# Stepwise mutation of a nanobody against a DUF1499 domain-containing protein

The target was a DUF1499 domain-containing protein from Euryarchaeota.

Target sequence: MHPGEPSAIAPSTFEFYIGGSVGPSLYVRMVDGRLLYERASAGGYSGVVMEASPTPEEWGRFMETADRLGIREWEPEYVSAHSCCDVTYWHLRIEVDGRQIVVRGASGYPGSAGPEVSREFREFRAAVERLIGGSR

Starting nanobody, numbered sequentially along the chain: QLQLVESGGGLVQPGGSLRLSCEASGFTFDDLYSAWYRQAPGKQRELVAFILERGSKAYADSVKGRFTISRDNAKNTVYLQMNSLRPEDTAIYYCAKIVYGPGGHFRQYWGKGTPVTVSS

Structure prediction before any mutation:
Amino acid sequence: MHPGEPSAIAPSTFEFYIGGSVGPSLYVRMVDGRLLYERASAGGYSGVVMEASPTPEEWGRFMETADRLGIREWEPEYVSAHSCCDVTYWHLRIEVDGRQIVVRGASGYPGSAGPEVSREFREFRAAVERLIGGSR
Amino acid sequence: QLQLVESGGGLVQPGGSLRLSCEASGFTFDDLYSAWYRQAPGKQRELVAFILERGSKAYADSVKGRFTISRDNAKNTVYLQMNSLRPEDTAIYYCAKIVYGPGGHFRQYWGKGTPVTVSS
Repeated sequence: MHPGEPSAIAPSTFEFYIGGSVGPSLYVRMVDGRLLYERASAGGYSGVVMEASPTPEEWGRFMETADRLGIREWEPEYVSAHSCCDVTYWHLRIEVDGRQIVVRGASGYPGSAGPEVSREFREFRAAVERLIGGSR
Repeated sequence: QLQLVESGGGLVQPGGSLRLSCEASGFTFDDLYSAWYRQAPGKQRELVAFILERGSKAYADSVKGRFTISRDNAKNTVYLQMNSLRPEDTAIYYCAKIVYGPGGHFRQYWGKGTPVTVSS
């Protein structure tokens, strides 16, 4: 986030998906300035869509966190070899300073050389959770 | 309704080759993630290989160097070329996909599987 741009805190687009082949999933998308989100077990959608309306301050904290975590420098794809069972697929689309950032991963994460979830990605996920849960 | 149909399985001798196909039918949108999994009797389903939208691939260590995943977008088909087959490759092979579908939604699909038996 750049100093002196308070009215442009919320991104114009935001879409985040994370799910395993057999594990839980989260899908968050922006529609008309609001966030719609859905959770599911076993990698599917429940059909129950929840809504969050983050305040400008909540968006500001989210965008500041994302910038600190290096989102502008994330590579387009993160993949890692793994030995078994489940692959966590994730997808992020977000507009930052008029530019679309699209990042995908399959058992690979920014800040990690292997299949382990990085601290950066854990913090990013936590920021998304606060964004959708903090709006009450 | 997207349907995934696997084909190309069968009985083959050790050292032989098979090519599995996974064809998507119904409607097809952006094909973000395609994978092959396998499950032997009495064992957990395990990843074999995956391929992402931009072509990044990964393989389980047990098949690396012997199996190749590929995709033909014009045919909405994902392939698994299996060379130098061993008895321990015997399993039901499943195709899985994550697509970006109607209304801008991510959806995950599984095929019904195709059996592969490697035996003398």

All structures and binding effects described here were computed, not measured.

## 1. Tyr100→Val, His105→Tyr and Gln108→Thr

With Tyr100→Val, His105→Tyr and Gln108→Thr in CDR3, predicted affinity held roughly level, and the starting design remained the parent. Val100 lost the tyrosine's hydrogen bond and packing with target Glu15, and Thr108 lost a hydrogen bond to the backbone of target Ser21. Tyr105 kept the histidine's contact with target Arg29, added a hydrogen bond to it and reached target Tyr27. Gains and losses may have cancelled.

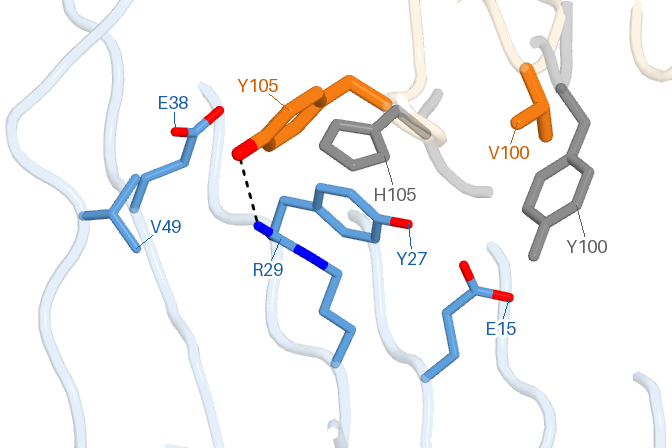
His105→Tyr and Tyr100→Val, with old side chains gray, new ones orange and target residues, including Glu15, Tyr27 and Arg29, blue. Here and below, any dashes link polar atoms that lie close in one sampled model; only those that persist from model to model count as bonds in the text.

## 2. Glu53→Trp and Ser56→Lys

The Glu53→Trp and Ser56→Lys variant was predicted to bind far less tightly than the parent and was discarded. In the parent's CDR2, Glu53 formed a salt bridge with target Arg104, while Ser56 hydrogen-bonded to target Glu77 and lay against target Val79. The variant could not be placed reliably, so disruption of these polar contacts by larger side chains remained an inference.

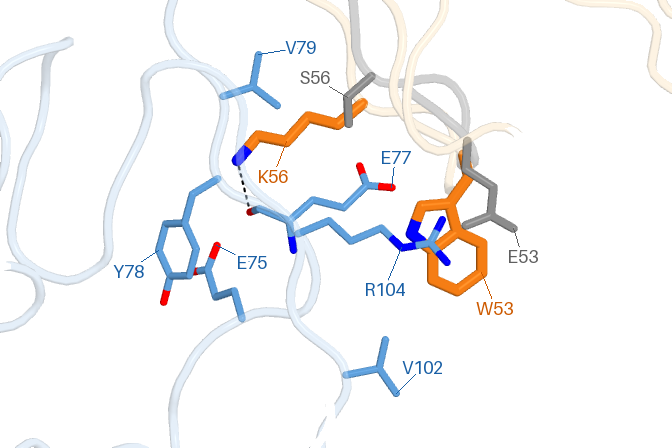
Ser56→Lys and Glu53→Trp near target Glu77, Val79 and Arg104.

## 3. Leu32→Tyr, Phe50→Tyr and Arg107→Leu

When Leu32→Tyr, Phe50→Tyr and Arg107→Leu were introduced, computed affinity fell sharply, and the parent was kept. Binder Leu32 had only grazed target Tyr89, whereas Phe50 had covered target Val79, Val87 and Ala106, and Arg107 had rested on target Tyr45. A hydroxyl may be costly to bury in the nonpolar patch beneath Phe50, but no dependable pose emerged and no mutation could be singled out.

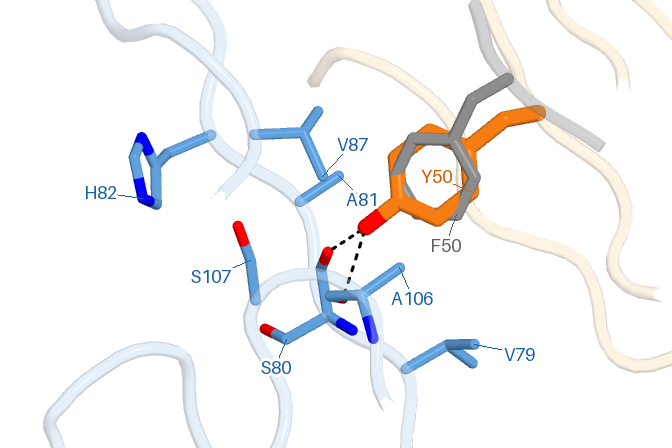
Phe50→Tyr near target Val79, Val87 and Ala106.

## 4. Lys57→Val

Modelled with the target, the Lys57→Val variant appeared to be a weaker binder and was set aside. Both side chains at this CDR2 position made only marginal contact with target Val79. The contacts did not explain the decline.

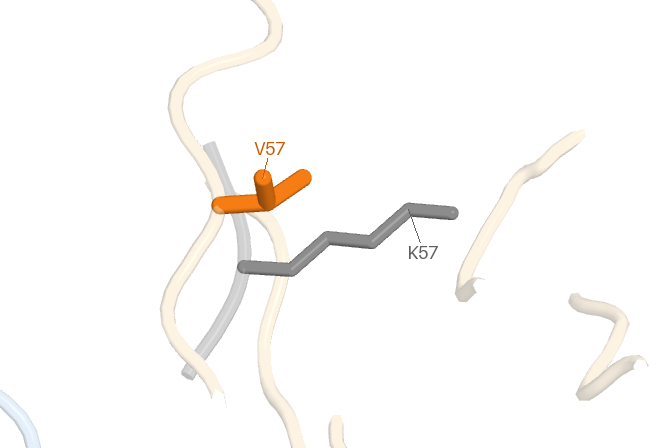
Lys57→Val, with no target residue close enough to be drawn.

## 5. Phe106→Asp

The binder with Phe106→Asp was expected to bind less strongly than the parent and was not retained. The CDR3 phenyl ring had nestled among target Glu15, Tyr17, Tyr27 and His91. Asp106 formed hydrogen bonds with target Tyr17 and Tyr89, but the pose shifted, separating binder Leu47 from target Val87 and binder Leu52 from target Tyr89. A small, charged group was probably a poor substitute for a ring on this largely aromatic surface.

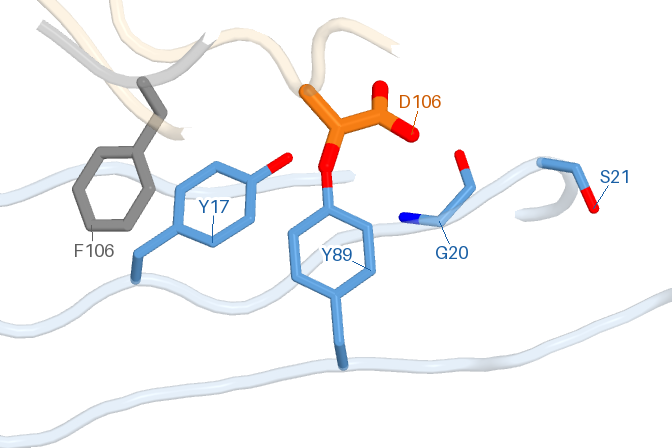
Phe106→Asp near target Tyr17, Ser21 and Tyr89, with the old binder laid onto the new pose.

## 6. Gln108→Thr

As a result of Gln108→Thr alone, predicted affinity decreased, and the parent stood. The shorter threonine lost the hydrogen bond to the backbone of target Ser21, and binder framework residue Tyr37 also lost its bond to that serine. New contacts elsewhere apparently did not make up the difference. This suggested that the other mutations in step 1 had offset a cost from Thr108.

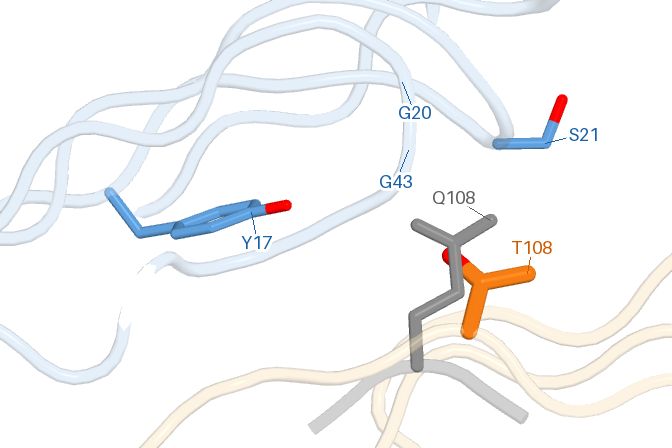
Gln108→Thr near target Tyr17, Gly20 and Ser21.

## 7. Tyr33→His, Leu52→Val and Ile98→Thr

The complex carrying Tyr33→His, Leu52→Val and Ile98→Thr was predicted to be much weaker, and the mutations were dropped. The original residues, one from each CDR, converged on target Tyr89. Tyr33 also met target Val87, and Leu52 met target Glu77, Val79 and Ala106. Smaller or more polar replacements plausibly eroded this shared packing, although the variant gave no trustworthy pose.

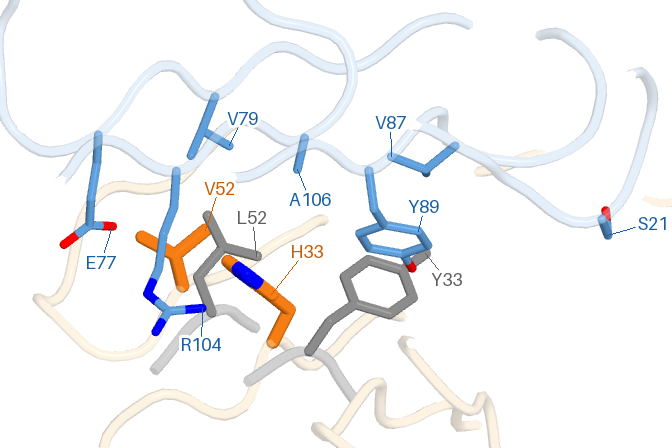
Leu52→Val and Tyr33→His near target Val79, Val87 and Tyr89.

## 8. Leu32→Tyr and Leu52→Arg

Introducing Leu32→Tyr and Leu52→Arg greatly lowered computed affinity, leaving the parent in place. Binder Leu32 was peripheral, but Leu52 sat against target Glu77, Val79, Tyr89 and Ala106. Arginine there would bring charge onto a mostly nonpolar surface near target Arg104. The variant's placement was uncertain, however, and Tyr32, also present in step 3, could have contributed.

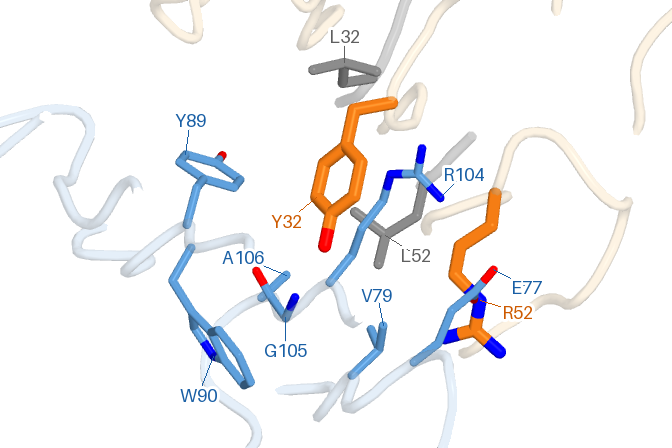
Leu52→Arg and Leu32→Tyr near target Glu77, Val79, Tyr89 and Arg104.

## 9. Tyr33→Arg and Ser56→Asp

In the model, the Tyr33→Arg and Ser56→Asp variant seemed a far weaker binder and was rejected. It gave up the ring that lay on target Val87 and Tyr89, and put a carboxylate where serine had hydrogen-bonded to target Glu77. Lost packing and charge repulsion were both plausible, but there was no reliable structure in which to check either.

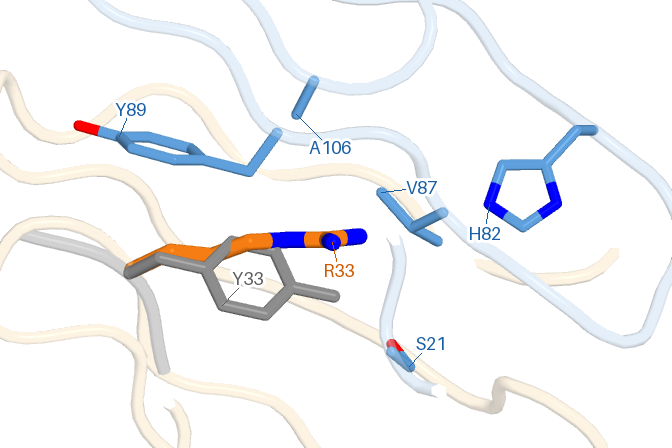
Tyr33→Arg near target Val87, Tyr89 and Ala106, with the variant laid onto the parent's pose.

## 10. Glu53→Ser and Gln108→Glu

The nanobody with Glu53→Ser and Gln108→Glu was expected to hold the target less firmly than the parent and went no further. Ser53 gave up the salt bridge to target Arg104, scarcely reaching that residue. Glu108, lacking glutamine's amide donor, lost the hydrogen bond to the backbone of target Ser21. Either loss could have mattered.

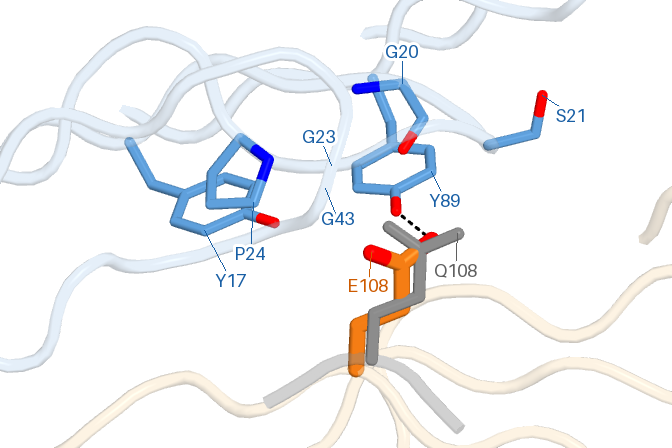
Gln108→Glu near target Tyr17, Gly20 and Ser21.

## 11. Arg54→Gly

With Arg54→Gly in CDR2, predicted affinity increased, and the variant became the parent. Arg54 had leaned on target Glu77 while holding its positive charge near target Arg104. Glycine removed that pairing and kept the backbone hydrogen bond to Glu77. Binder Ser56 gained a backbone bond to the same glutamate, and binder Glu53 settled against target Arg104.

Relief of repulsion may have helped, but the like charges had also separated in steps 1, 4 and 6 without net benefit. Glycine's backbone freedom may therefore have mattered too.

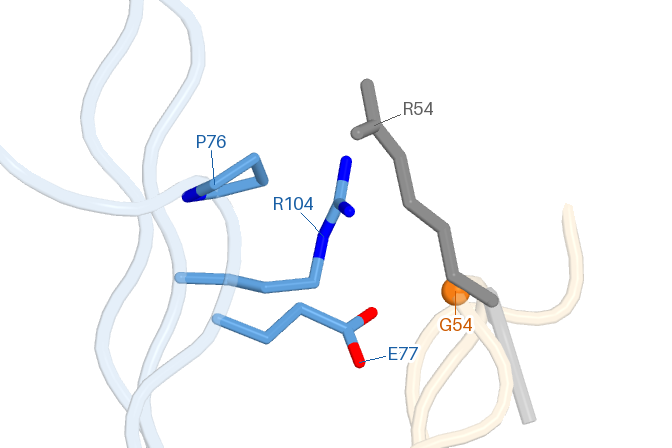
Arg54→Gly near target Pro76, Glu77 and Arg104.

## 12. Tyr59→Ser

The Tyr59→Ser variant was predicted to bind about as tightly as the new parent and was not adopted. Both residues merely brushed the target around Ala81, consistent with a peripheral position. Contacts gained elsewhere, including a backbone hydrogen bond between binder Leu47 and target Cys85, brought no evident advantage.

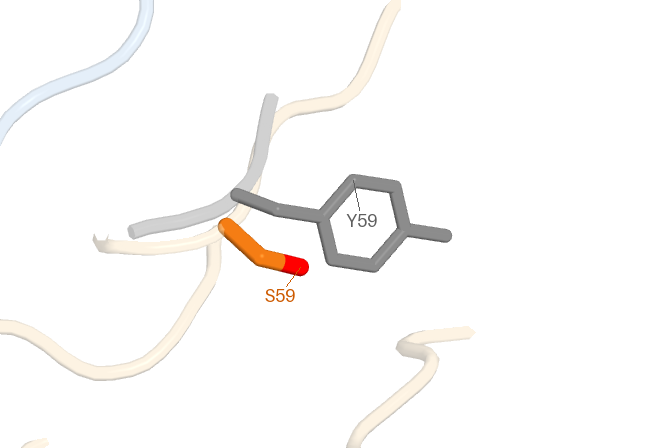
Tyr59→Ser, with no target residue near enough to be shown.

## 13. Ser56→His and Tyr100→Asn

When Ser56→His and Tyr100→Asn were made, computed affinity dropped steeply, so the parent was retained. His56 still touched target Val79 but lost serine's side-chain and backbone hydrogen bonds to target Glu77, and binder Gly54 lost its bond there too. Asn100 did not maintain the tyrosine's contacts with target Glu15. Histidine may have been too bulky for CDR2 to sit closely on Glu77, though the mutations were not tested separately.

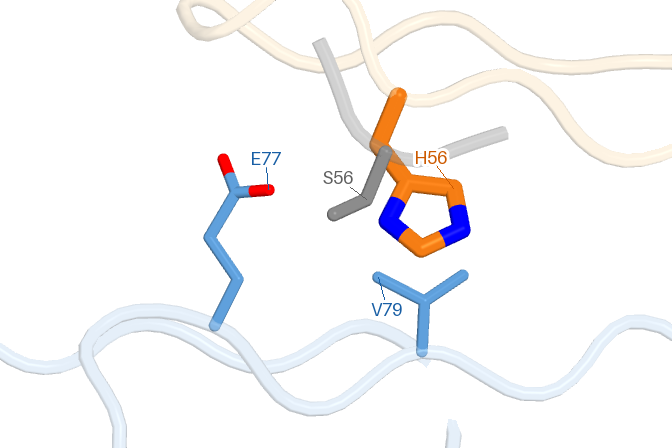
Ser56→His near target Glu77 and Val79.

## 14. Glu53→Ser and His105→Arg

Modelled in complex, the Glu53→Ser and His105→Arg variant appeared to be a stronger binder, and both mutations were carried forward. Ser53 replaced the salt bridge to target Arg104 with a hydrogen bond. Where His105 had made only glancing contacts, Arg105 formed a salt bridge with target Glu38 and lay against target Arg29 despite their like charges. The new bridge was a possible source of the gain, but Ser53 or a new hydrogen bond from binder Tyr37 to target Asp86 could also have helped.

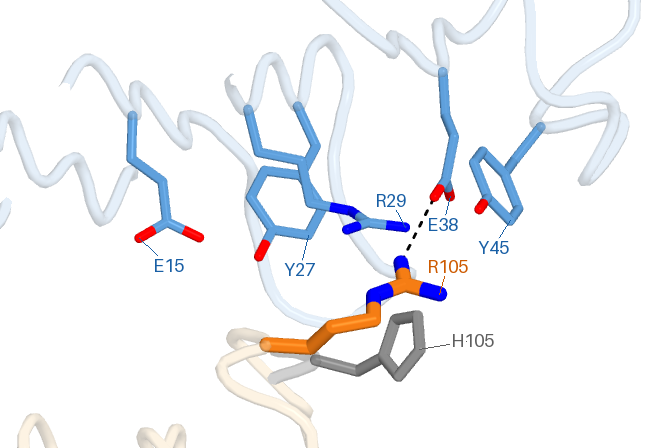
His105→Arg near target Tyr27, Arg29, Glu38 and Tyr45.

## 15. Lys57→Thr, Tyr100→Arg and Gly101→Asp

The binder with Lys57→Thr, Tyr100→Arg and Gly101→Asp was expected to bind more strongly than the parent and replaced it. In that parent, Tyr100 had hydrogen-bonded to target Arg93. Arg100 instead formed a salt bridge with target Glu15, although it lay near the positive Arg93. Thr57 stayed at the fringe of target Val79, and neither residue at position 101 made a lasting contact. The salt bridge offered the most direct explanation, but its contribution was not isolated.

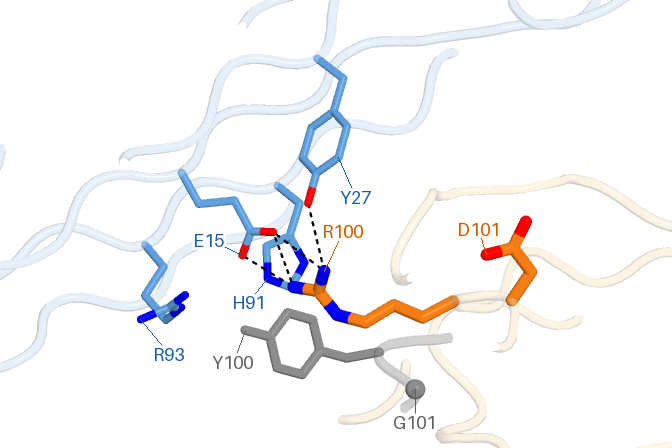
Tyr100→Arg and Gly101→Asp near target Glu15, His91 and Arg93.

## 16. Arg107→Gly

Following Arg107→Gly, predicted affinity decreased, and the arginine was kept. Removing the side chain ended its packing on target Tyr45. Binder Arg105 also lost contact with that ring, and binder Phe106 with target Tyr89. The long side chain probably both covered Tyr45 and helped position neighbouring CDR3 residues.

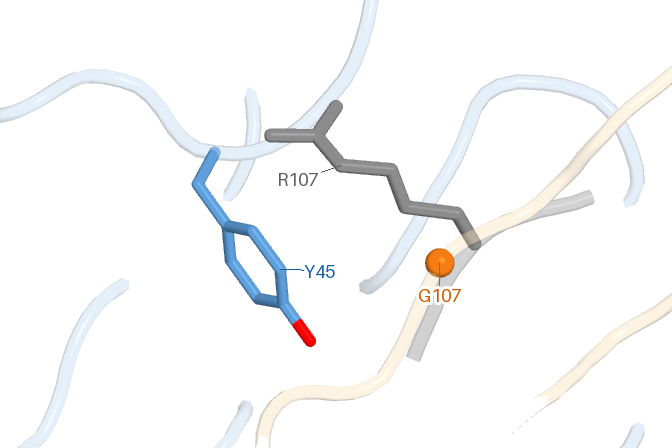
Arg107→Gly near target Tyr45.

## 17. Phe50→Leu, Leu52→Phe and Gln108→Ser

The complex with Phe50→Leu, Leu52→Phe and Gln108→Ser was computed to be far weaker than the parent's, and the variant was discarded. Leu50 no longer reached target Val79. Phe52 kept the leucine's contacts and extended to target Arg104 and Gly105, while Ser108 bonded to the backbone of target Ser21, which Gln108 by then only skimmed. However, binder Ser56 lost its backbone hydrogen bond and packing with target Glu77. Redistributing bulk may have unseated CDR2 despite the added contacts.

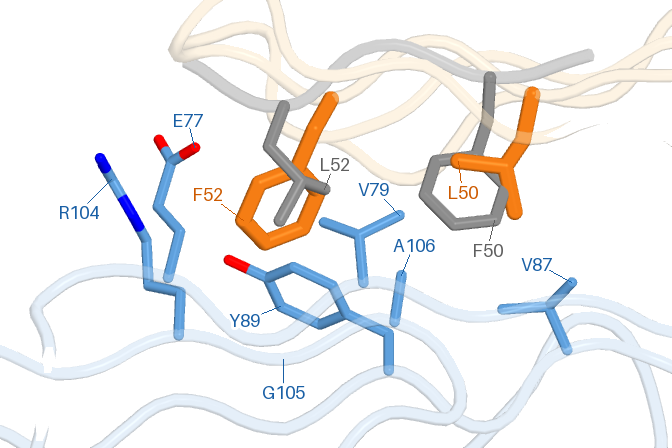
Leu52→Phe and Phe50→Leu near target Glu77, Val79, Val87 and Arg104.

## 18. Arg105→His

When Arg105→His restored the original residue, predicted affinity was about unchanged, and the parent kept Arg105. Histidine replaced the salt bridge to target Glu38 with a hydrogen bond, maintained contact with target Tyr45 and added target Tyr27. The salt bridge thus seemed dispensable in this background, which cautioned against crediting step 14 to arginine alone.

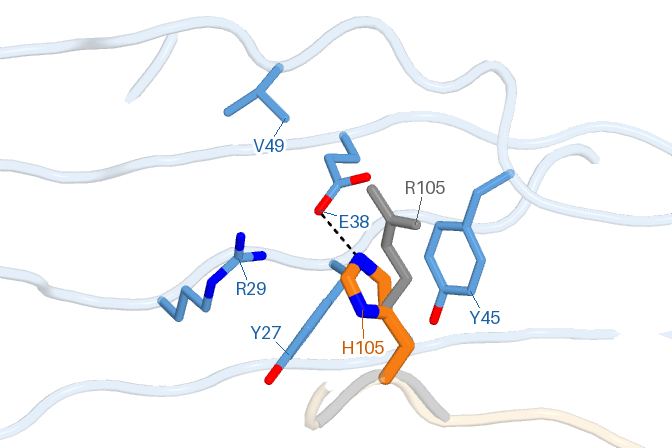
Arg105→His near target Tyr27, Glu38 and Tyr45.

## Final design and target preferences

The best design came from step 15 and was predicted to bind far better than the starting nanobody. It carried Glu53→Ser, Arg54→Gly, Lys57→Thr, Tyr100→Arg, Gly101→Asp and His105→Arg.

Final sequence: QLQLVESGGGLVQPGGSLRLSCEASGFTFDDLYSAWYRQAPGKQRELVAFILSGGSTAYADSVKGRFTISRDNAKNTVYLQMNSLRPEDTAIYYCAKIVRDPGGRFRQYWGKGTPVTVSS

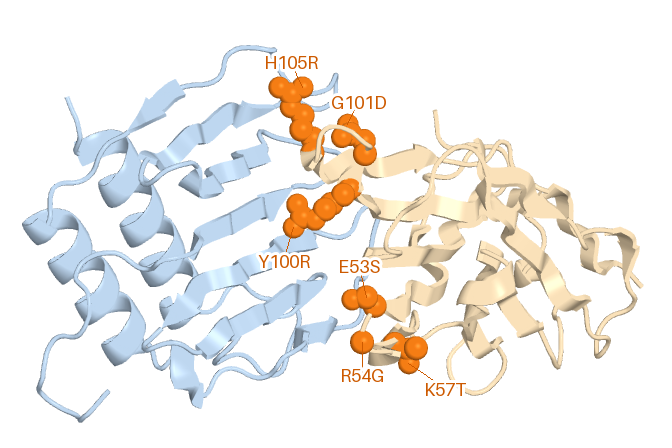
The whole final complex, with the target pale blue, the binder pale orange and side chains that differ from the start as orange spheres.

The predictions favored aromatic and aliphatic side chains, binder Tyr33, Leu47, Phe50, Leu52 and Ile98, over the patch formed by target Val79, Val87, Tyr89 and Ala106. Beside it, they favored small CDR2 residues, with Gly54 and Ser56 hydrogen-bonding to target Glu77 and Ser53 to target Arg104. In CDR3, they favored a ring at position 106 against the aromatic surface around target Tyr17 and Tyr27, and a long side chain at 107 over target Tyr45. The best design paired Arg100 with target Glu15, while either arginine or histidine at 105 could engage target Glu38.

Among single mutations of the binder, the predictions argued against Val57, Asp106, Gly107 and Thr108. Every variant that altered position 33, 50, 52 or 56 was predicted to bind far worse, although each carried several mutations. Overall, they favored preserving the shape of the hydrophobic core, keeping bulk and charge away from position 56, and seeking gains among the polar contacts around that core.